The starting design is a 63-residue minibinder that sets its strands and loops against a tRNA binding domain containing protein from Parabasalia.

Target sequence: MAASQPDPATFIDCRVGKIVSCKSIEGSSKLYSLEVDMGNDEVKHVVSAAKKFYSIDDLVDKLVCVFANCQPGELFDEISEGILLGCATDDNHVELLEPPMDDQPGDRIYFGSFTDADNEVEEVDPRNKHWNKMLPELRVNRNGEATYKGENIYTDYGNVVAPNLTDCPFH

Starting binder: QDPPAVLVDTETFYDDGFDVIRNRYRWEDPDTDLYTYYYNEYIITTKKGKTYTFYETFYERKQ

Predicted structure:
């Protein structure tokens, strides 16, 4: 008779985005200020600690996976309205996860069978609590494919992958 | 429905040119005993005295 709770993934809005602007944040050795095209004339401002691993030229025009209903933050007079999905084997080997190359900004990313495909998520995930519940079950498998609870993370165009890393957690 | 998060640690340090206060909160999911969940609240003060707040989440597997 216990009521089932929906999987935390039902509360997460994750989308393909395209980085259209990348600049260093003055005074930071770690942070970029990004503008990410989310489709439908929406641009999200994202602050990302990708500077150690990616040059500006690596990032401009790159397709990325965006946790879009994250708890917003403010850093250096910048509002961060999304989190880029990534993976790491350790603090020195970090990669951004990549959607299929045929995706367009705004394309929905599904966490296996756990995403409610019939419903759009519009609410912020307060303090990223649902995301935090997912983190232990988010990883890149031996084939370099992003998974949640062992099921592929995907778009209508195919699987989300790490470019080089395998067998590691999300970061 | 979620249990309240409990402050378990406060640390102050200097990093990347900023004064940082890190407040670490712990919470438990009543539906599982596999993990303890955390979030860090970073309060970052620039040289000009302006403050910002940033959040980071993580977890630990229970033994």
């Amino acid at each position: 008779m216990a009521a089932s709770q929906p999987d935390p993934a039902t509360f997460i809005d994750c989308r393909v985005g395209k980085i259209v602007s990348c600049k260093s944040i003055e005074g930071s050795s770690k942070l970029y200020s990004l503008e990410v095209d989310m489709g439908n004339d929406e641009v999200k401002h994202v602050v990302s600690a990708a500077k150690k691993f990616y040059s500006i030229d690596d990032l401009v025009d790159k397709l990325v996976c965006v946790f879009a209903n994250c708890q917003p933050g403010e850093l250096f007079d910048e509002i961060s309205e999304g989190i880029l999905l990534g993976c790491a084997t350790d603090d020195n080997h970090v990669e951004l996860l990549e959607p299929p190359m045929d995706d367009q900004p705004g394309d929905r990313i599904y966490f296996g069978s756990f995403t409610d495909a019939d419903n759009e998520v519009e609410e912020v995930d307060p303090r990223n609590k649902h995301w935090n519940k997912m983190l232990p079950e988010l990883r890149v498998n031996r084939n370099g494919e992003a998974t949640y609870k062992g099921e592929n993370i995907y778009t209508d165009y195919g699987n989300v992958v790490a470019p080089n890393l395998t067998d590691c957690p999300f970061h | 429905q979620d249990p309240p998060a409990v402050l378990v640690d406060t640390e102050t340090f200097y990093d990347d040119g900023f004064d940082v206060i890190r407040n670490r909160y712990r919470w438990e999911d009543p539906d599982t005993d596999l993990y303890t969940y955390y979030y860090n609240e970073y309060i970052i003060t620039t040289k000009k005295g302006k403050t910002y707040t940033f959040y980071e989440t993580f977890y630990e597997r229970k033994q």

All structures and outcomes here are computed from models of the complex, not measured.

Binder D2 forms salt bridges with target K129 and K133, while binder W27, Y35, Y37, T57 and Y59 cover the largely helical stretch from K129 to P136. At a target loop, binder D15 pairs with K30 and binder D16 hydrogen-bonds to S28 and S29. Each mutant is built on and compared with the incumbent, the best design so far.

Do D2Y, D16L and Y35L make the predicted association less stable? Yes, much less. No reliable pose emerges. Y2 lacks the charge that paired with the target's lysines, and the L16 side chain cannot hydrogen-bond to its serines, so lost polar pairing is a plausible cause.

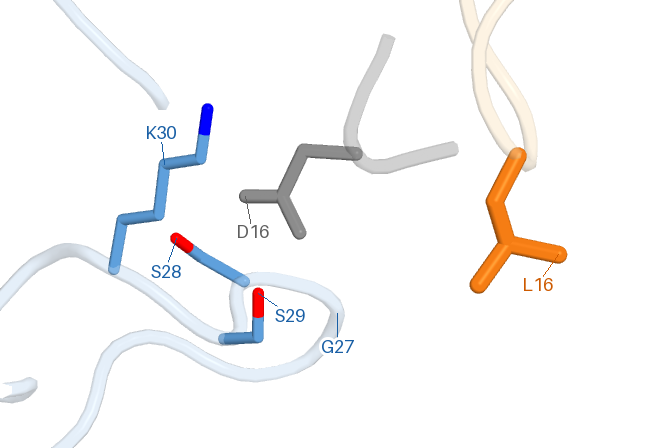
D16L overlaid on the earlier pose near target G27, S28, S29 and K30, with the old side chain gray, the new one orange and target residues blue. In every panel, a dashed line is a polar contact in that particular model; a bond that most other predictions lack is treated as absent in the text.

Are D2E, D29S and Y59V beneficial, detrimental or neutral for predicted binding? Detrimental. The pose becomes uncertain. E2 keeps its charge, but S29 removes an acid beside target K133, and V59 offers target L135 and P136 less surface than tyrosine did.

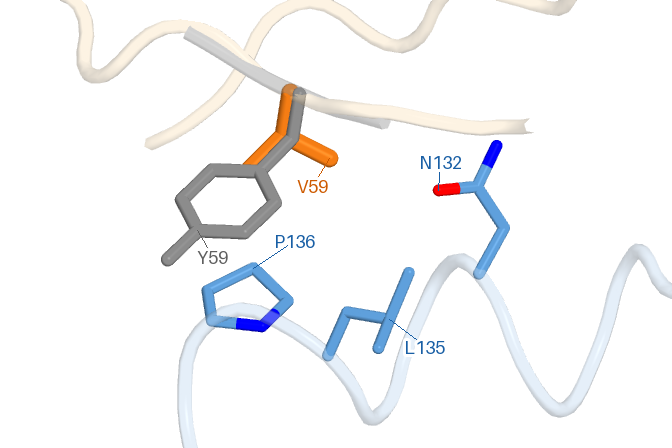
Y59V overlaid on the earlier pose near target N132, L135 and P136.

Is D2R with Y59R a predicted upgrade over the incumbent? No, it's a steep downgrade. The binder has no dependable placement. R2 may repel the lysines that D2 attracted, while R59 brings charge to nonpolar target L135 and P136.

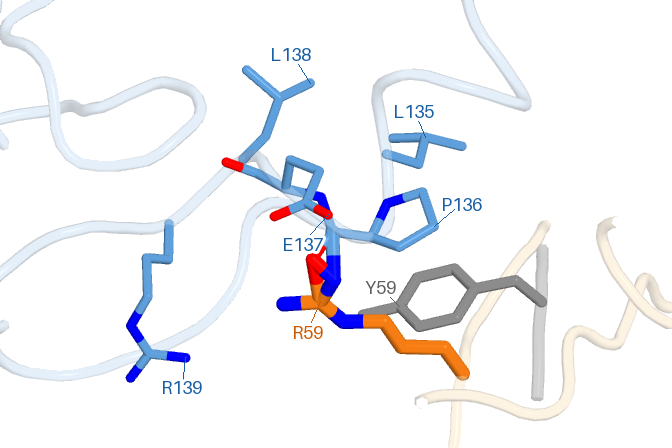
Y59R with target L135, P136, E137, L138 and R139.

How do D2W, Y35H and F58H look for modelled binding? Very poor. The model cannot settle on a pose. W2 cannot form salt bridges, and histidines are more polar than the rings they replace, one against target P136 and the other grazing N132 and L135.

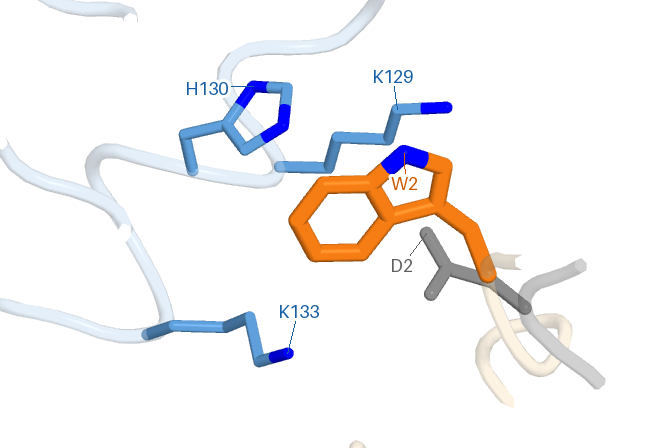
D2W with target K129, H130 and K133.

Do Y39F, Y52A and Y59R destabilize the predicted association? Yes, severely. The docking is unreliable. F39 keeps the ring that met target R127, so likelier causes are losing the loop-facing ring of Y52 or charging position 59.

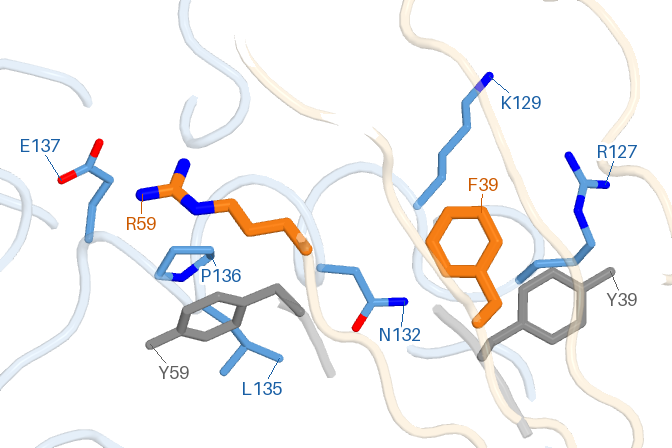
Y59R and Y39F with target R127, K129, N132, L135, P136 and E137.

Which label fits the predicted effect of D16L with Y39Q: beneficial, detrimental or neutral? Strongly detrimental. No convincing pose remains. D2 is intact this time, but the carboxylate serving target S28 and S29 and the ring against R127 are both gone; either could matter.

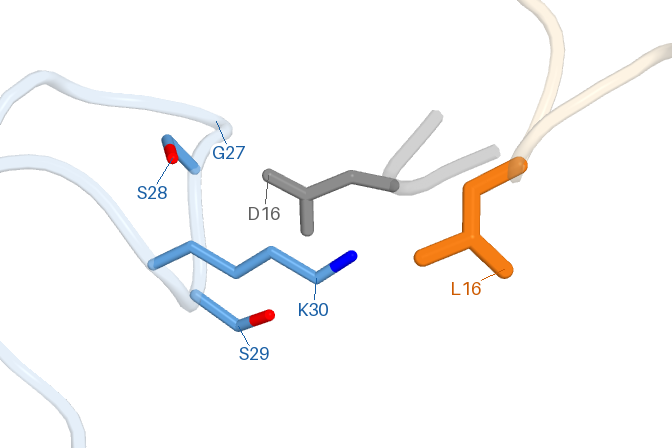
D16L overlaid on the earlier pose near target G27, S28, S29 and K30.

Are D29K, Y35V and Y37R an upgrade in predicted binding? No, they're a major downgrade. The arrangement is left uncertain. K29 and R37 add positive charge at positions touching target K133, probably inviting repulsion, and V35 shrinks the cover over P136.

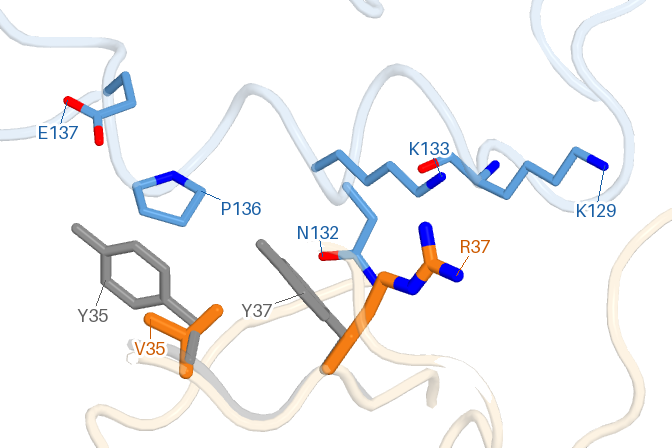
Y37R and Y35V overlaid on the earlier pose near target K129, N132, K133, P136 and E137.

How does W27Y with T57F look for predicted binding? Very promising: it improves greatly, and this mutant becomes the incumbent. T57 touched only target N132, whereas F57 also reaches I83, R127 and W131, suggesting that its ring fills a partly nonpolar hollow. Y27 gives up target K133 but hydrogen-bonds to the K129 backbone. Elsewhere, binder D16 gains target K30 and binder F18 gains L31. Neither replacement is tested alone.

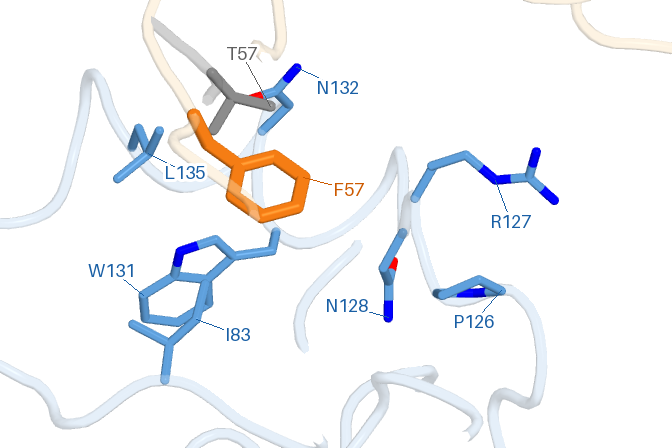
T57F with target I83, P126, R127, N128, W131, N132 and L135.

Do P4W, D16L and F18Q make the modelled association less stable? Yes, far less. W4 finds target R127, but L16 loses the hydrogen bonds to S28, S29 and K30, and Q18 trades I25, S28 and L31 for G27. Salt bridges from binder D15 to K30 and D2 to K133 also disappear. The target loop seems to need both an acid and a nonpolar partner.

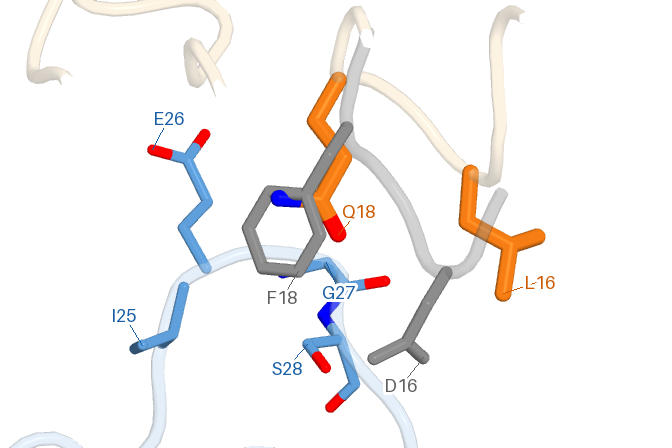
D16L and F18Q near target I25, E26, G27 and S28, with the old binder overlaid on the new pose.

Would predictions label D19R with T53M beneficial, detrimental or neutral? Detrimental. Position 19 has no lasting target contact before or after. M53 keeps target F76 and the backbone pairing with E78 and S80, but exchanges I79 for G73. Binder T51 gains hydrogen bonds to target D77, while binder D16 loses those to S28 and K30, which may outweigh the gain.

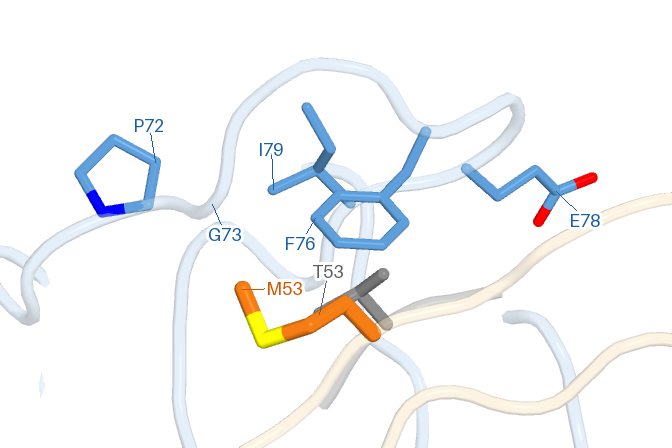
T53M with target P72, G73, F76, E78 and I79.

Do D29E, Y37F and K48R upgrade predicted binding? No, they downgrade it sharply. Although all are conservative, no trustworthy pose results. The old residues touched target K133 (D29), N132, K133 and P136 (Y37), and E26 (K48), but those contacts do not reveal the cause.

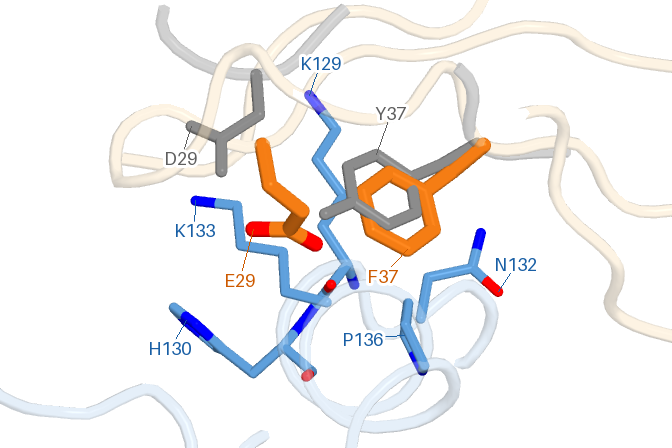
Y37F and D29E overlaid on the earlier pose near target K129, H130, N132, K133 and P136.

How does Y27H with Y38H look for computed binding? Very poor. The binder's position is unresolved. The smaller H27 may not reproduce tyrosine's reach to target K129 and N132. Position 38 bonded to N132 through its backbone, so any effect of H38 is harder to explain.

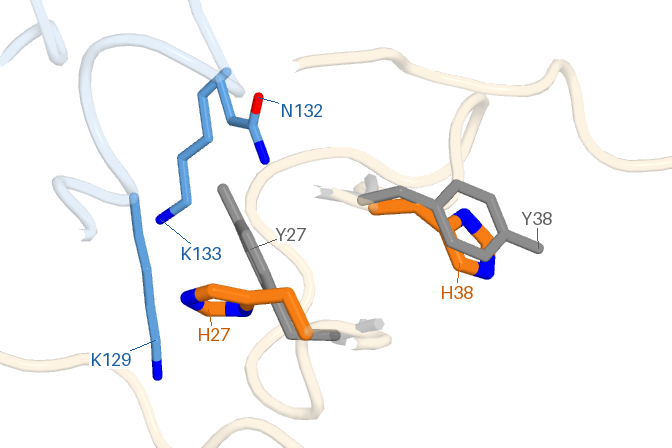
Y27H and Y38H overlaid on the earlier pose near target K129, N132 and K133.

Do A5L, I44V and F57S weaken the predicted association? Yes, greatly. No pose is well supported. A5 and I44 only brushed the target, making the loss of the ring against target I83, R127, W131 and N132 the likeliest explanation.

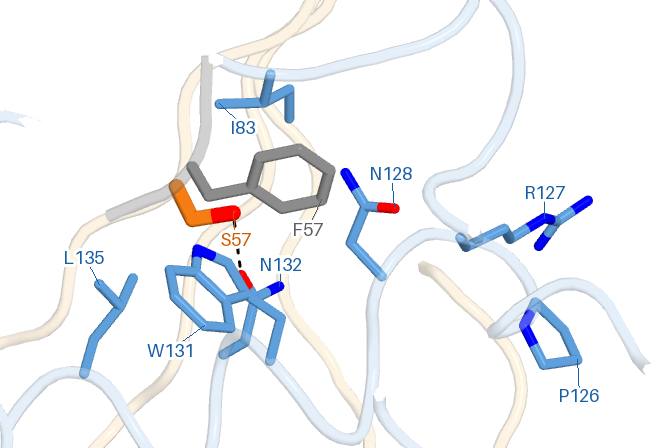
F57S with target I83, P126, R127, N128, W131, N132 and L135.

Is E28D with Y38L predicted to be beneficial, detrimental or neutral? Beneficial. This mutant takes over as incumbent. Position 28 makes no persistent target contact, and L38 keeps the same backbone hydrogen bond to target N132, so the contacts leave the gain unexplained.

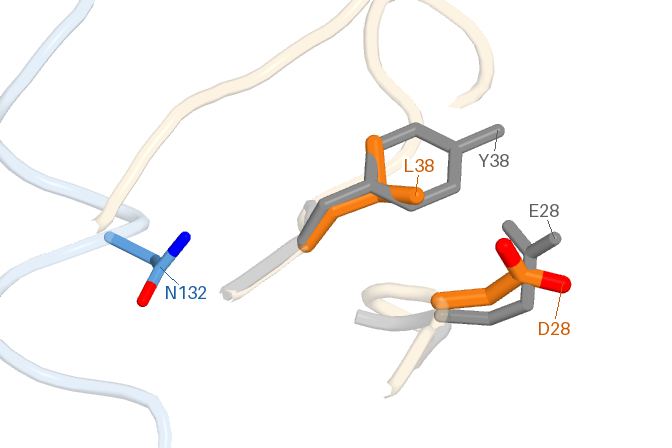
Y38L and E28D with target N132.

Are D2E, Y27I and D29Q a predicted upgrade over the incumbent? No, they're a large downgrade. The pose cannot be trusted. I27 lacks the hydroxyl of Y27, which hydrogen-bonded with target N128, K129 and N132. Q29 cannot keep the salt bridge to K133, and the longer E2 may fit the lysines differently.

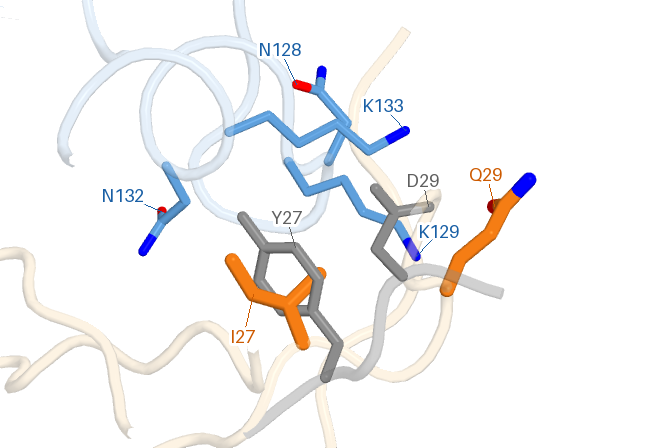
Y27I and D29Q overlaid on the earlier pose near target N128, K129, N132 and K133.

How does F18Y with D29V look for predicted binding? Very poor. The model finds no firm placement. Y18 adds a hydroxyl where phenylalanine lay against target I25, S28 and L31, and V29 removes an acid paired with K133. Either may be costly.

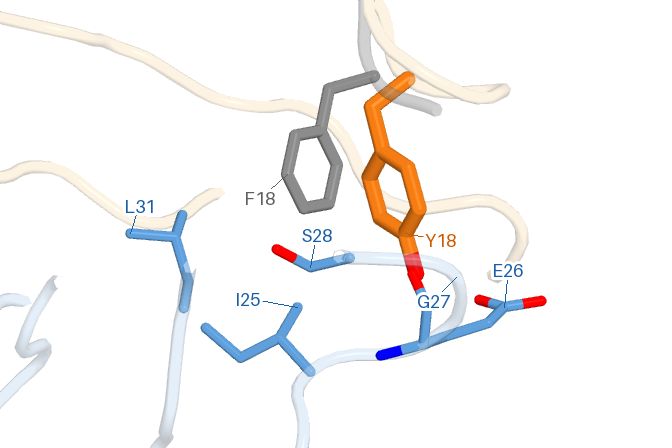
F18Y overlaid on the earlier pose near target I25, E26, G27, S28 and L31.

Do Y27W, K48N and T53M make the predicted association less stable? No, it becomes more stable, and this mutant is the new incumbent. W27 gives up the bonds to the target backbone but regains K133 and still hydrogen-bonds to N132. N48 hydrogen-bonds to target E26, which K48 bonded through its backbone. M53 adds target F76 while keeping I79, a suitable setting for a flexible nonpolar chain, and binder T51 gains F76 and backbone pairing with D77. Since T53M also appeared in a losing mutant, its value may depend on its companions.

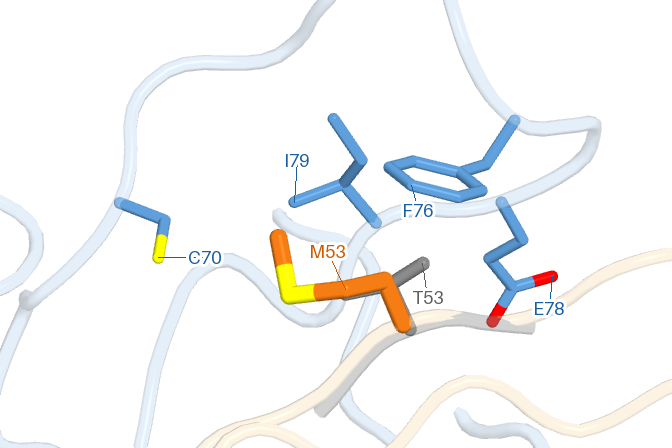
T53M with target C70, F76, E78 and I79.

This last mutant is the best overall, with a confidently modelled interface and far better predicted binding than the start. It carries E28D, Y38L, K48N, T53M and T57F, with W27 restored.

Final binder: QDPPAVLVDTETFYDDGFDVIRNRYRWDDPDTDLYTYLYNEYIITTKNGKTYMFYEFFYERKQ

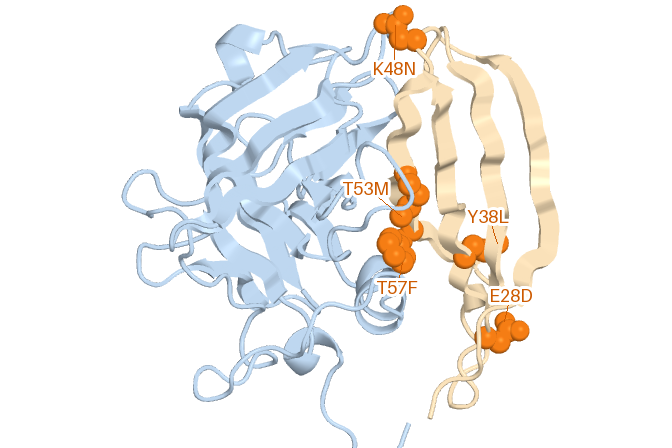
The final complex, with the target pale blue, the binder pale orange and side chains that differ from the start as orange spheres.

The predictions favor an aromatic face against the target's helical stretch: binder F57 by I83, W131 and N132, tryptophan or tyrosine at 27, and tyrosines at 35, 37 and 59 around P136. They favor aspartates at binder 2 and 29 near target K129 and K133, and at 15 and 16 for the S28–K30 loop, with nonpolar F18 against I25 and L31. Binder T51 and M53 pair backbone to backbone with target D77, E78 and S80, and M53 covers F76 and I79.

Mutants that remove those acids, add positive charge near the lysines or shrink the aromatic side chains are predicted to bind worse. Because replacements always came in groups, these preferences are inferences from combinations.